Interviewer: The target is a group II intron maturase-specific domain-containing protein from Gammaproteobacteria.

Target sequence: MKRFKTRIKELTRRTTGRSLEQLIQPLKRYLTGWKSYYRLNQWSSLMRGLSRWIRRRLRSILWKQWKTGSKRYKELRSRGISKALAAQTVGSCHKQWRISYSPALNIALPNRLFTGLGLPELQAGDD

Starting minibinder: SEAEALILFLELVDLAFRASLLRQAGDDANSRRLIGRLRALFQEAERSGAFEMLFGGDDEDEDDKTDDDRRDERNFLDAVRFMREVIQQ

A model of the two together, with the target as the first chain:
Amino acid sequence: MKRFKTRIKELTRRTTGRSLEQLIQPLKRYLTGWKSYYRLNQWSSLMRGLSRWIRRRLRSILWKQWKTGSKRYKELRSRGISKALAAQTVGSCHKQWRISYSPALNIALPNRLFTGLGLPELQAGDD
Amino acid sequence: SEAEALILFLELVDLAFRASLLRQAGDDANSRRLIGRLRALFQEAERSGAFEMLFGGDDEDEDDKTDDDRRDERNFLDAVRFMREVIQQ
């Protein structure tokens, strides 16, 4: 318990303004371990589902970190989102949890981005 | 924060997987040790509201949920059920 709380405090001490790379570091060891267990256990469907869910949580966290509509618009535009879709997405009254499913946010922060930063992806037939 | 809750949730899932794998390998002593850690952390997650931060607080409008929303809900609930099953071993 104390070692886990100490580890969490160390990680969260730097969470204010964390970059995506910094958010992924503590998560990648879990998914790397899960990927190595994947072929040897009956929980592959659960591991895949959680892997996808984690990326959606990361999108929601980043959206929250961007805070302002201006920052959110700029980030979407810089990632190739059209003016109309970026404005619509920023002006939405959607909850933070549901924003992670928006087309704009999924295109702007694709699964490939997370994988490239070291967060492994689990898929059927992988390995 | 949500980031803290996510890290805690992944630790819980990881402990449950490792405890189950150790039990399948016949290492009951180490499996029980991990189950003890899992139980303590699960109780902390419940008391701190970590599960609700990750998945709670939604509107009650089921008609607005997409297939992706429903799938993620099932995955989350399945993970929590798995943890409880491991704890009860």

Designer: Every structure and binding outcome here is predicted, not measured.

Interviewer: What does Leu10Asn + Phe76Gln do to the binder?

Designer: It comes out far behind in the prediction. Leu10 sits among the target's Leu27, Tyr30, Trp34 and Ile54, while Phe76 only grazes its Trp53. The variant has no reliable placement. A polar amide probably suits that greasy pocket poorly, though the two mutations aren't separated.

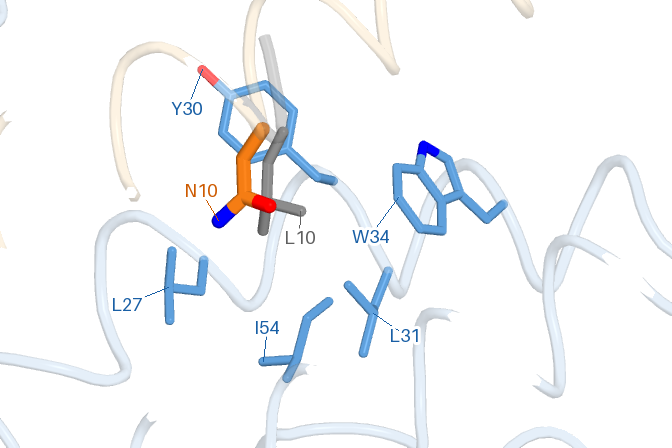
Leu10Asn overlaid on the earlier pose, with the old side chain gray, the new orange, and target Leu27, Tyr30, Leu31, Trp34 and Ile54 blue. Only one of the repeated predictions is pictured each time, with dashes for its possible hydrogen bonds; the text goes by what most predictions agree on, which may be fewer bonds.

Interviewer: And Ser20Ala?

Designer: That is expected to help, and it becomes the incumbent, the best design so far. Both side chains touch the target's Trp43. A methyl may suit that ring better than a hydroxyl, and alanine favors the helix.

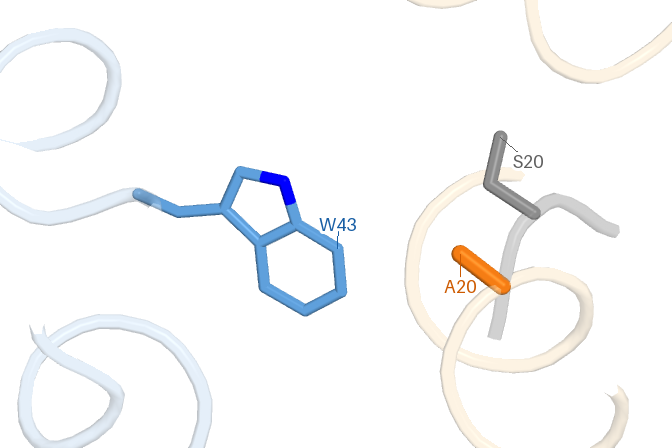
Ser20Ala beside target Trp43.

Interviewer: What about Glu4Ile + Gly57Pro + Phe76Leu?

Designer: They come out behind in the prediction. Position 4 shifts from the target's Ile8 to Thr12, loop position 57 loses a faint touch on its Trp97, and Leu76 still meets its Trp53. No single cause stands out.

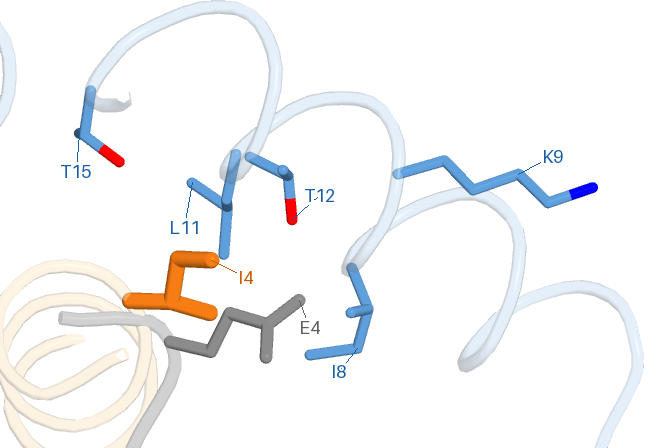
Glu4Ile near target Ile8 and Thr12.

Interviewer: How does Ala3Pro fare?

Designer: It is expected to hurt. Proline settles against the target's Leu23 and Ile61, which alanine only brushes, but the binder's Glu2 and Ile7 each lose a contact. The local gain may come at its neighbors' expense.

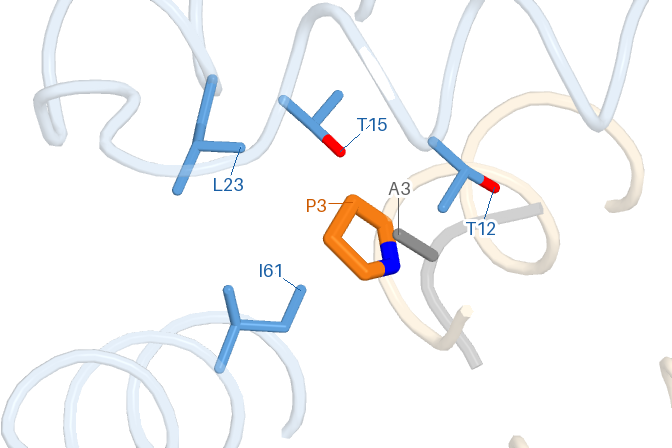
Ala3Pro near target Leu23 and Ile61.

Interviewer: Glu11Lys + Phe17Pro + Phe82Met?

Designer: These are expected to hurt badly. Phe17 rests against the target's Tyr37, Trp43, Leu46 and Met47, and proline keeps only Trp43. Met82 loses the target's Leu46, and Lys11 gives up a hydrogen bond to its Tyr30. I suspect the proline most, since it removes a large ring and tends to disrupt helices.

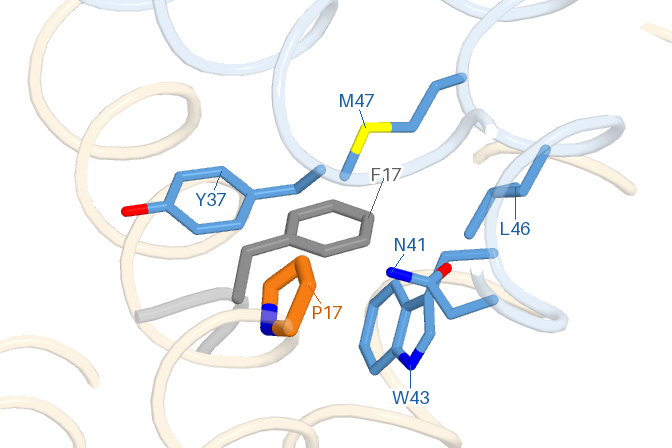
Phe17Pro with target Tyr37, Trp43, Leu46 and Met47.

Interviewer: What happens with Glu60Lys + Phe82His?

Designer: The pair falls far behind in the prediction, and the binder shifts. Lys60 replaces a salt bridge to the target's Arg98 with a like charge, while the more polar His82 leaves its Trp43 and Leu46. Either could be costly.

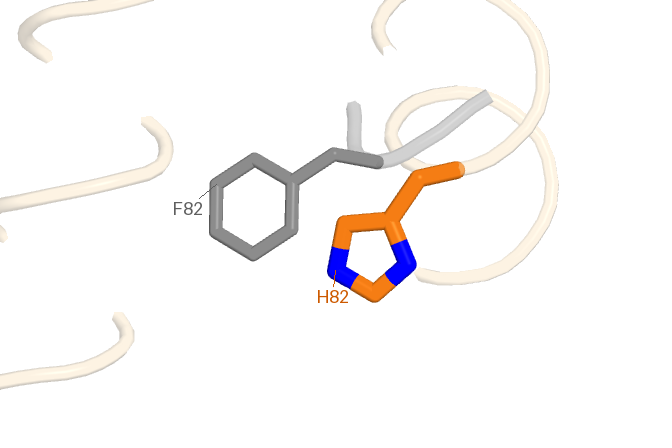
Phe82His, with the old binder overlaid on the new pose and no target residue close enough to draw.

Interviewer: And Leu21Tyr?

Designer: It comes out about level in the prediction and isn't kept. Tyrosine covers the same target residues as leucine: Tyr37, Leu40 and Trp43.

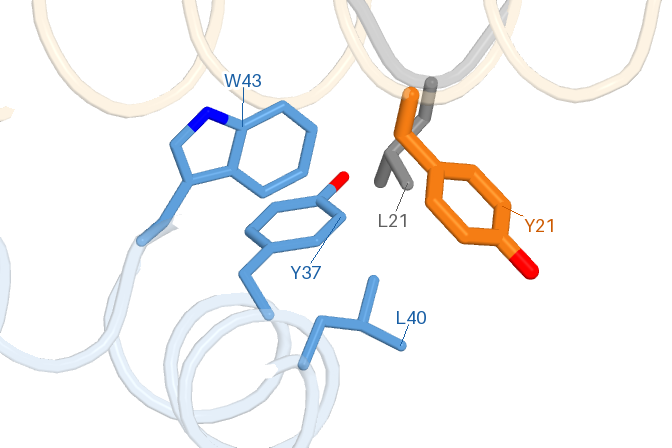
Leu21Tyr with target Tyr37, Leu40 and Trp43.

Interviewer: What does Asp14Trp do?

Designer: It is expected to hurt considerably. Aspartate hydrogen-bonds to the target's Tyr37, whereas tryptophan spreads across its Tyr30, Gly33, Trp34 and Tyr37. Despite the wider contact, the site seems to prefer a small polar group.

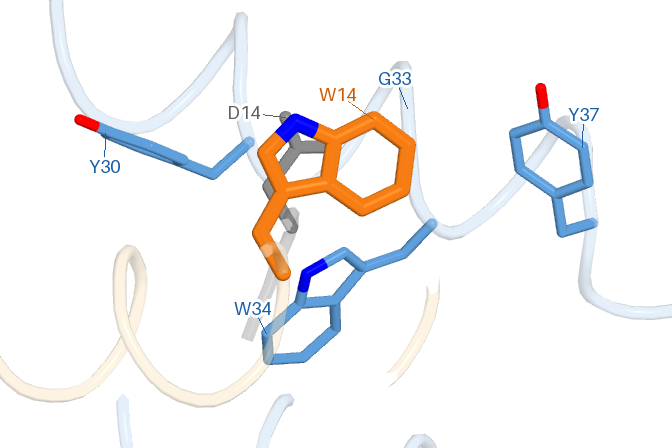
Asp14Trp with target Tyr30, Gly33, Trp34 and Tyr37.

Interviewer: How about Gln24Asn?

Designer: That lands behind in the prediction. Glutamine hydrogen-bonds to the target's Gln42. Asparagine offers the same amide one carbon shorter, and apparently can't reach.

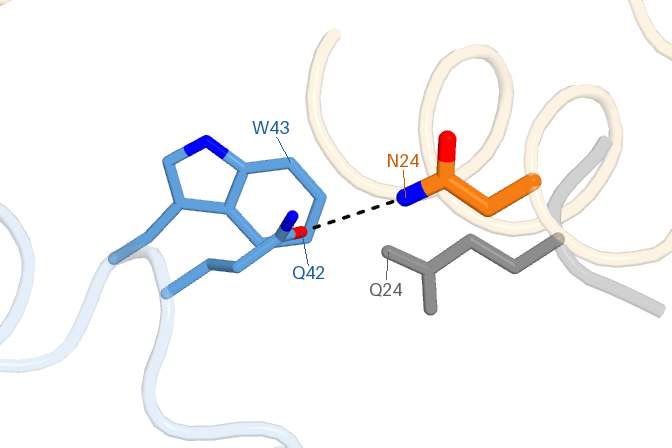
Gln24Asn near target Gln42 and Trp43.

Interviewer: Phe9Tyr + Val13Phe + Phe55Leu?

Designer: They are expected to make little difference, so the incumbent stays. Tyr9 keeps the target's Leu50 and Trp53, Phe13 adds its Leu46 and Met47, and position 55 remains peripheral. The binder's Ala79 loses the target's Leu50, perhaps offsetting the gain.

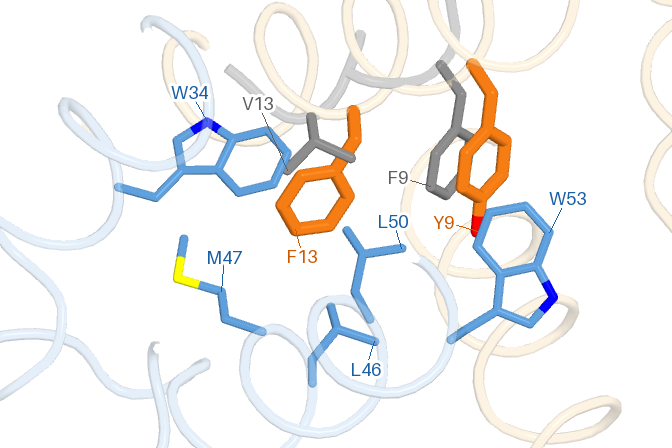
Val13Phe and Phe9Tyr with target Trp34, Leu46, Met47, Leu50 and Trp53.

Interviewer: What about Ile7Glu + Leu21Tyr + Asn75Asp?

Designer: This step comes out ahead in the prediction, and all three mutations carry forward. Asn75 hydrogen-bonds to the backbone of the target's Gly49, whereas Asp75 forms salt bridges with its Arg52 and Arg56. Glu7 lies against the target's Pro26 and Leu27, and Tyr21 keeps only its Tyr37. An acid facing two arginines is a plausible reason, but that mutation isn't isolated.

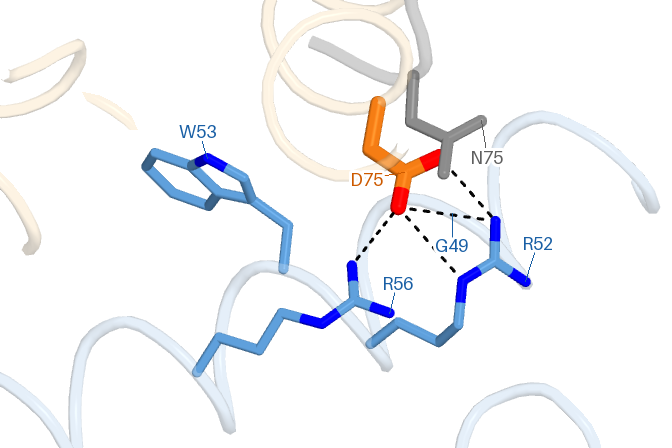
Asn75Asp with target Gly49, Arg52, Trp53 and Arg56.

Interviewer: And Ala3Leu + Glu11Phe + Ala20Gln?

Designer: Together they are expected to hurt. Leu3 gains a firmer hold on the target's Leu23, while positions 11 and 20 keep its Tyr30 and Trp43. The binder's Leu6 and Val13 each lose a hydrophobic contact, so the added bulk may disturb the helix's seating.

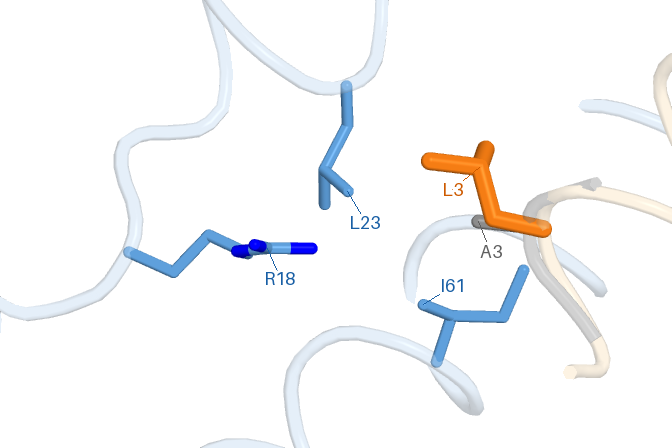
Ala3Leu near target Arg18, Leu23 and Ile61.

Interviewer: How does Leu6Phe + Phe17Thr + Gln24Asp fare?

Designer: It ends up far behind in the prediction, with no dependable pose. Leu6 fits among the target's Leu27, Trp53, Arg57 and Leu58, where a ring may be crowded. Threonine is probably too small to fill Phe17's pocket, and aspartate may fall short of the target's Gln42.

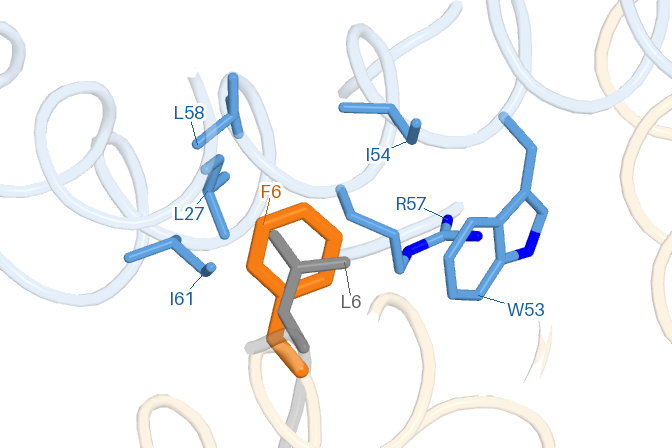
Leu6Phe overlaid on the earlier pose, with target Leu27, Trp53, Arg57 and Leu58.

Interviewer: What of Glu11Lys alone?

Designer: It draws roughly even in the prediction and isn't adopted. Both side chains lean on the target's Tyr30, so charge seems unimportant here. That points to Phe17Pro or Phe82Met for the earlier loss.

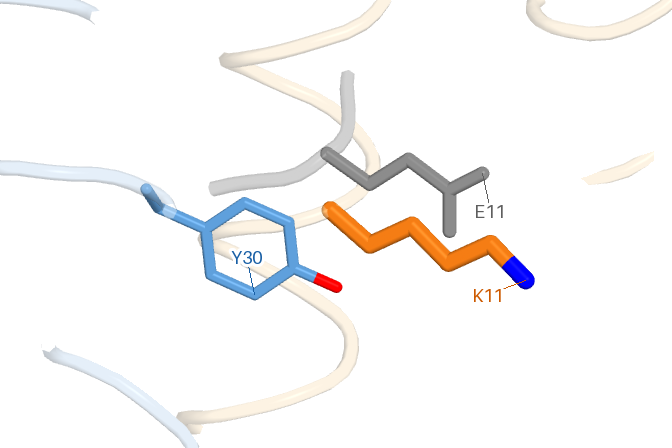
Glu11Lys beside target Tyr30.

Interviewer: Glu4Lys + Glu7Ala + Asp69Gln?

Designer: The prediction puts them behind. Lys4 makes no lasting contact, Ala7 largely lets go of the target's Pro26 and Leu27, and Gln69 trades a salt bridge with its Arg98 for contact with Tyr101. Removing three acids may be unwelcome against such a basic target.

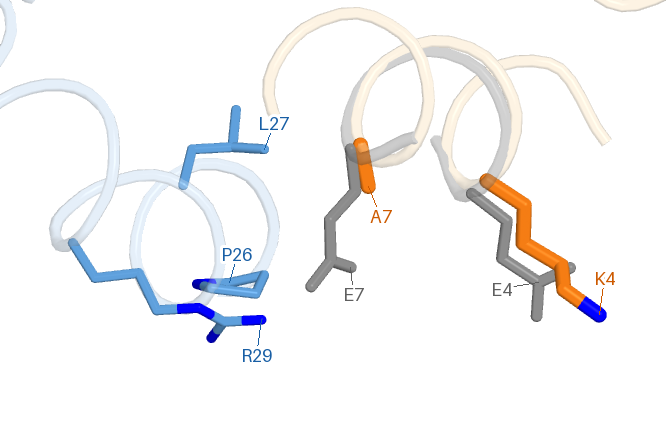
Glu7Ala and Glu4Lys with target Pro26, Leu27 and Arg29.

Interviewer: And Glu7Asp + Glu60Gln?

Designer: That pair is expected to hurt. Asp7 bridges to the target's Arg18 but leaves its Pro26 and Leu27. Gln60 swaps the salt bridge with the target's Arg98 for contact with Trp97. The binder's Leu6 also loses hydrophobic contacts, which the new interactions may not repay.

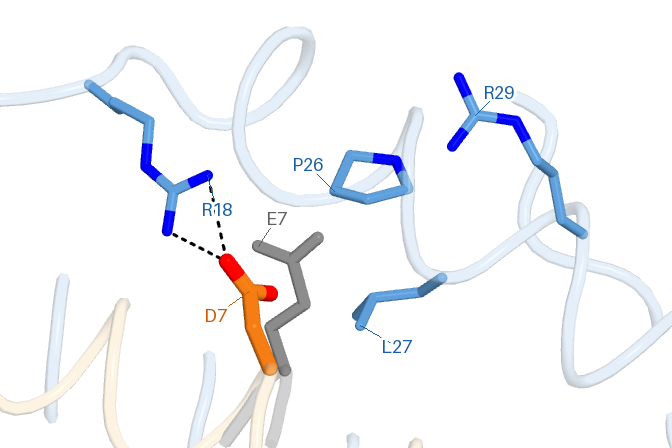
Glu7Asp with target Arg18, Pro26, Leu27 and Arg29.

Interviewer: What does Phe9Leu + Leu10Ala + Asp14Ile do?

Designer: It trails far behind in the prediction, without a trustworthy placement. Phe9's ring on the target's Trp53 goes, Leu10 shrinks, and isoleucine cannot make Asp14's hydrogen bond, now to the target's Trp34. Blame can't be divided, though both variants replacing Leu10 lose their pose.

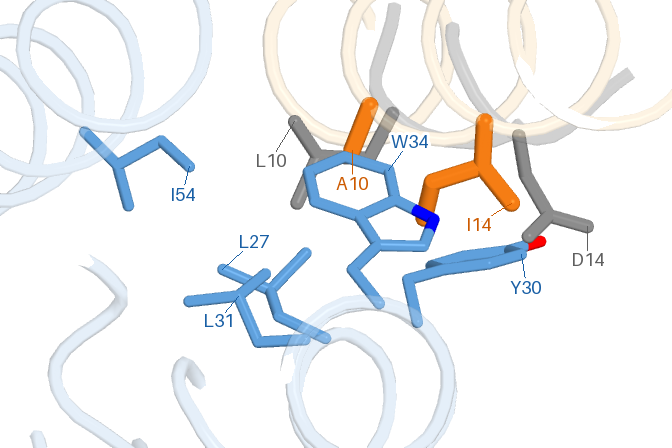
Asp14Ile and Leu10Ala overlaid on the earlier pose, with target Leu27, Tyr30, Trp34 and Ile54.

Interviewer: How about Ala3Pro + Glu60Ile?

Designer: They are expected to help, and form the new incumbent. Pro3 rests on the target's Leu23. Ile60 gives up the salt bridge to lie against its Trp97 and Arg98, whose ring and long stalk both offer nonpolar surface. Since Ala3Pro alone is predicted to hurt, isoleucine is the likelier contributor, although the background has changed.

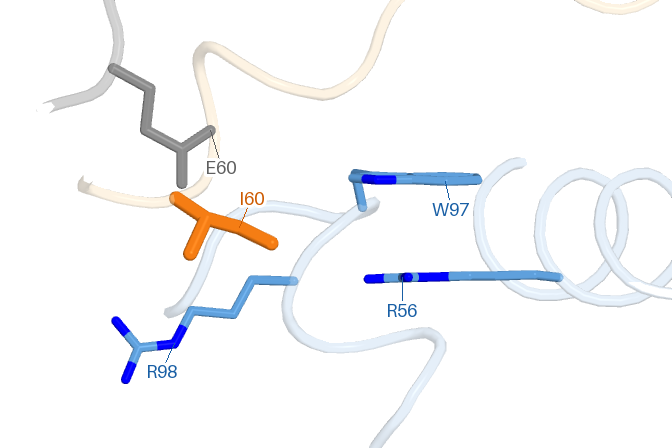
Glu60Ile, with the old binder overlaid on the new pose, near target Arg56, Trp97 and Arg98.

Interviewer: And Glu2Asp + Asp58Gly + Asp68Pro?

Designer: They come out behind in the prediction. The shorter Asp2 bridges to the target's Lys64 instead of Arg57. Gly58 loses a faint touch on its Lys95, and Pro68 loses both packing and a hydrogen bond with its Tyr101. The changes at 2 and 68 look the costlier.

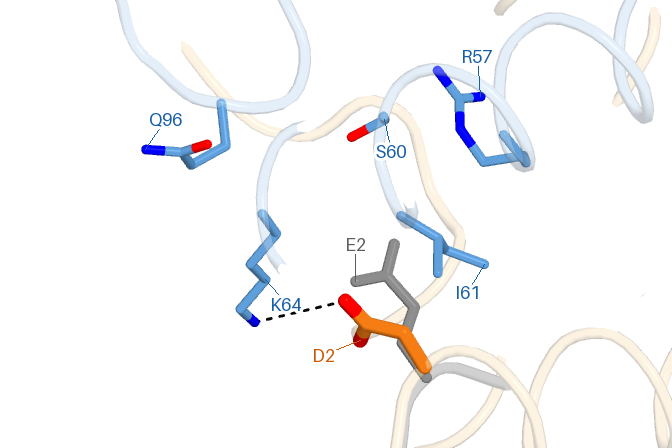
Glu2Asp with target Arg57, Ile61 and Lys64.

Interviewer: Which design is best overall?

Designer: The one carrying Ala3Pro + Ile7Glu + Ser20Ala + Leu21Tyr + Glu60Ile + Asn75Asp. It comes out far ahead of the start in the prediction, with a confidently modelled interface.

Final sequence: SEPEALELFLELVDLAFRAAYLRQAGDDANSRRLIGRLRALFQEAERSGAFEMLFGGDDIDEDDKTDDDRRDERDFLDAVRFMREVIQQ

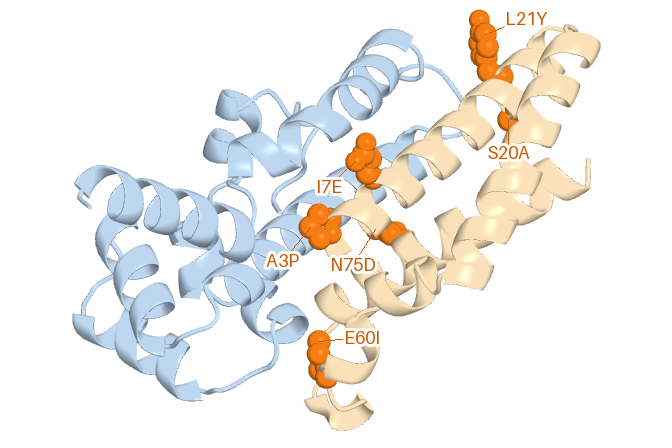
The final complex, with the target pale blue, the binder pale orange and side chains that differ from the start as orange spheres.

Interviewer: What does this target want from a binder?

Designer: The predictions favor a hydrophobic stripe along the binder's first helix. Leu6, Phe9, Leu10, Val13 and Phe17 cover the target's surface around Leu27, Trp34, Leu50 and Trp53, while Ala20 and, from another helix, Phe82 meet its Trp43. Binder position 14 suits a small hydrogen-bonding side chain, and 7 and 24 seem to need some reach. Positions 11 and 21 are more tolerant.

Around that stripe, they favor binder acids at 2, 69, 72 and 75 facing the target's Arg52, Arg56 and Arg57, Asp68 against its Tyr101, and probably a nonpolar residue at 60 beside its Trp97.

They disfavor designs that shrink Leu10 or Phe17 or make them polar, put proline mid-helix, add bulk at 14, or strip several acids, though much of that evidence comes from combined mutations.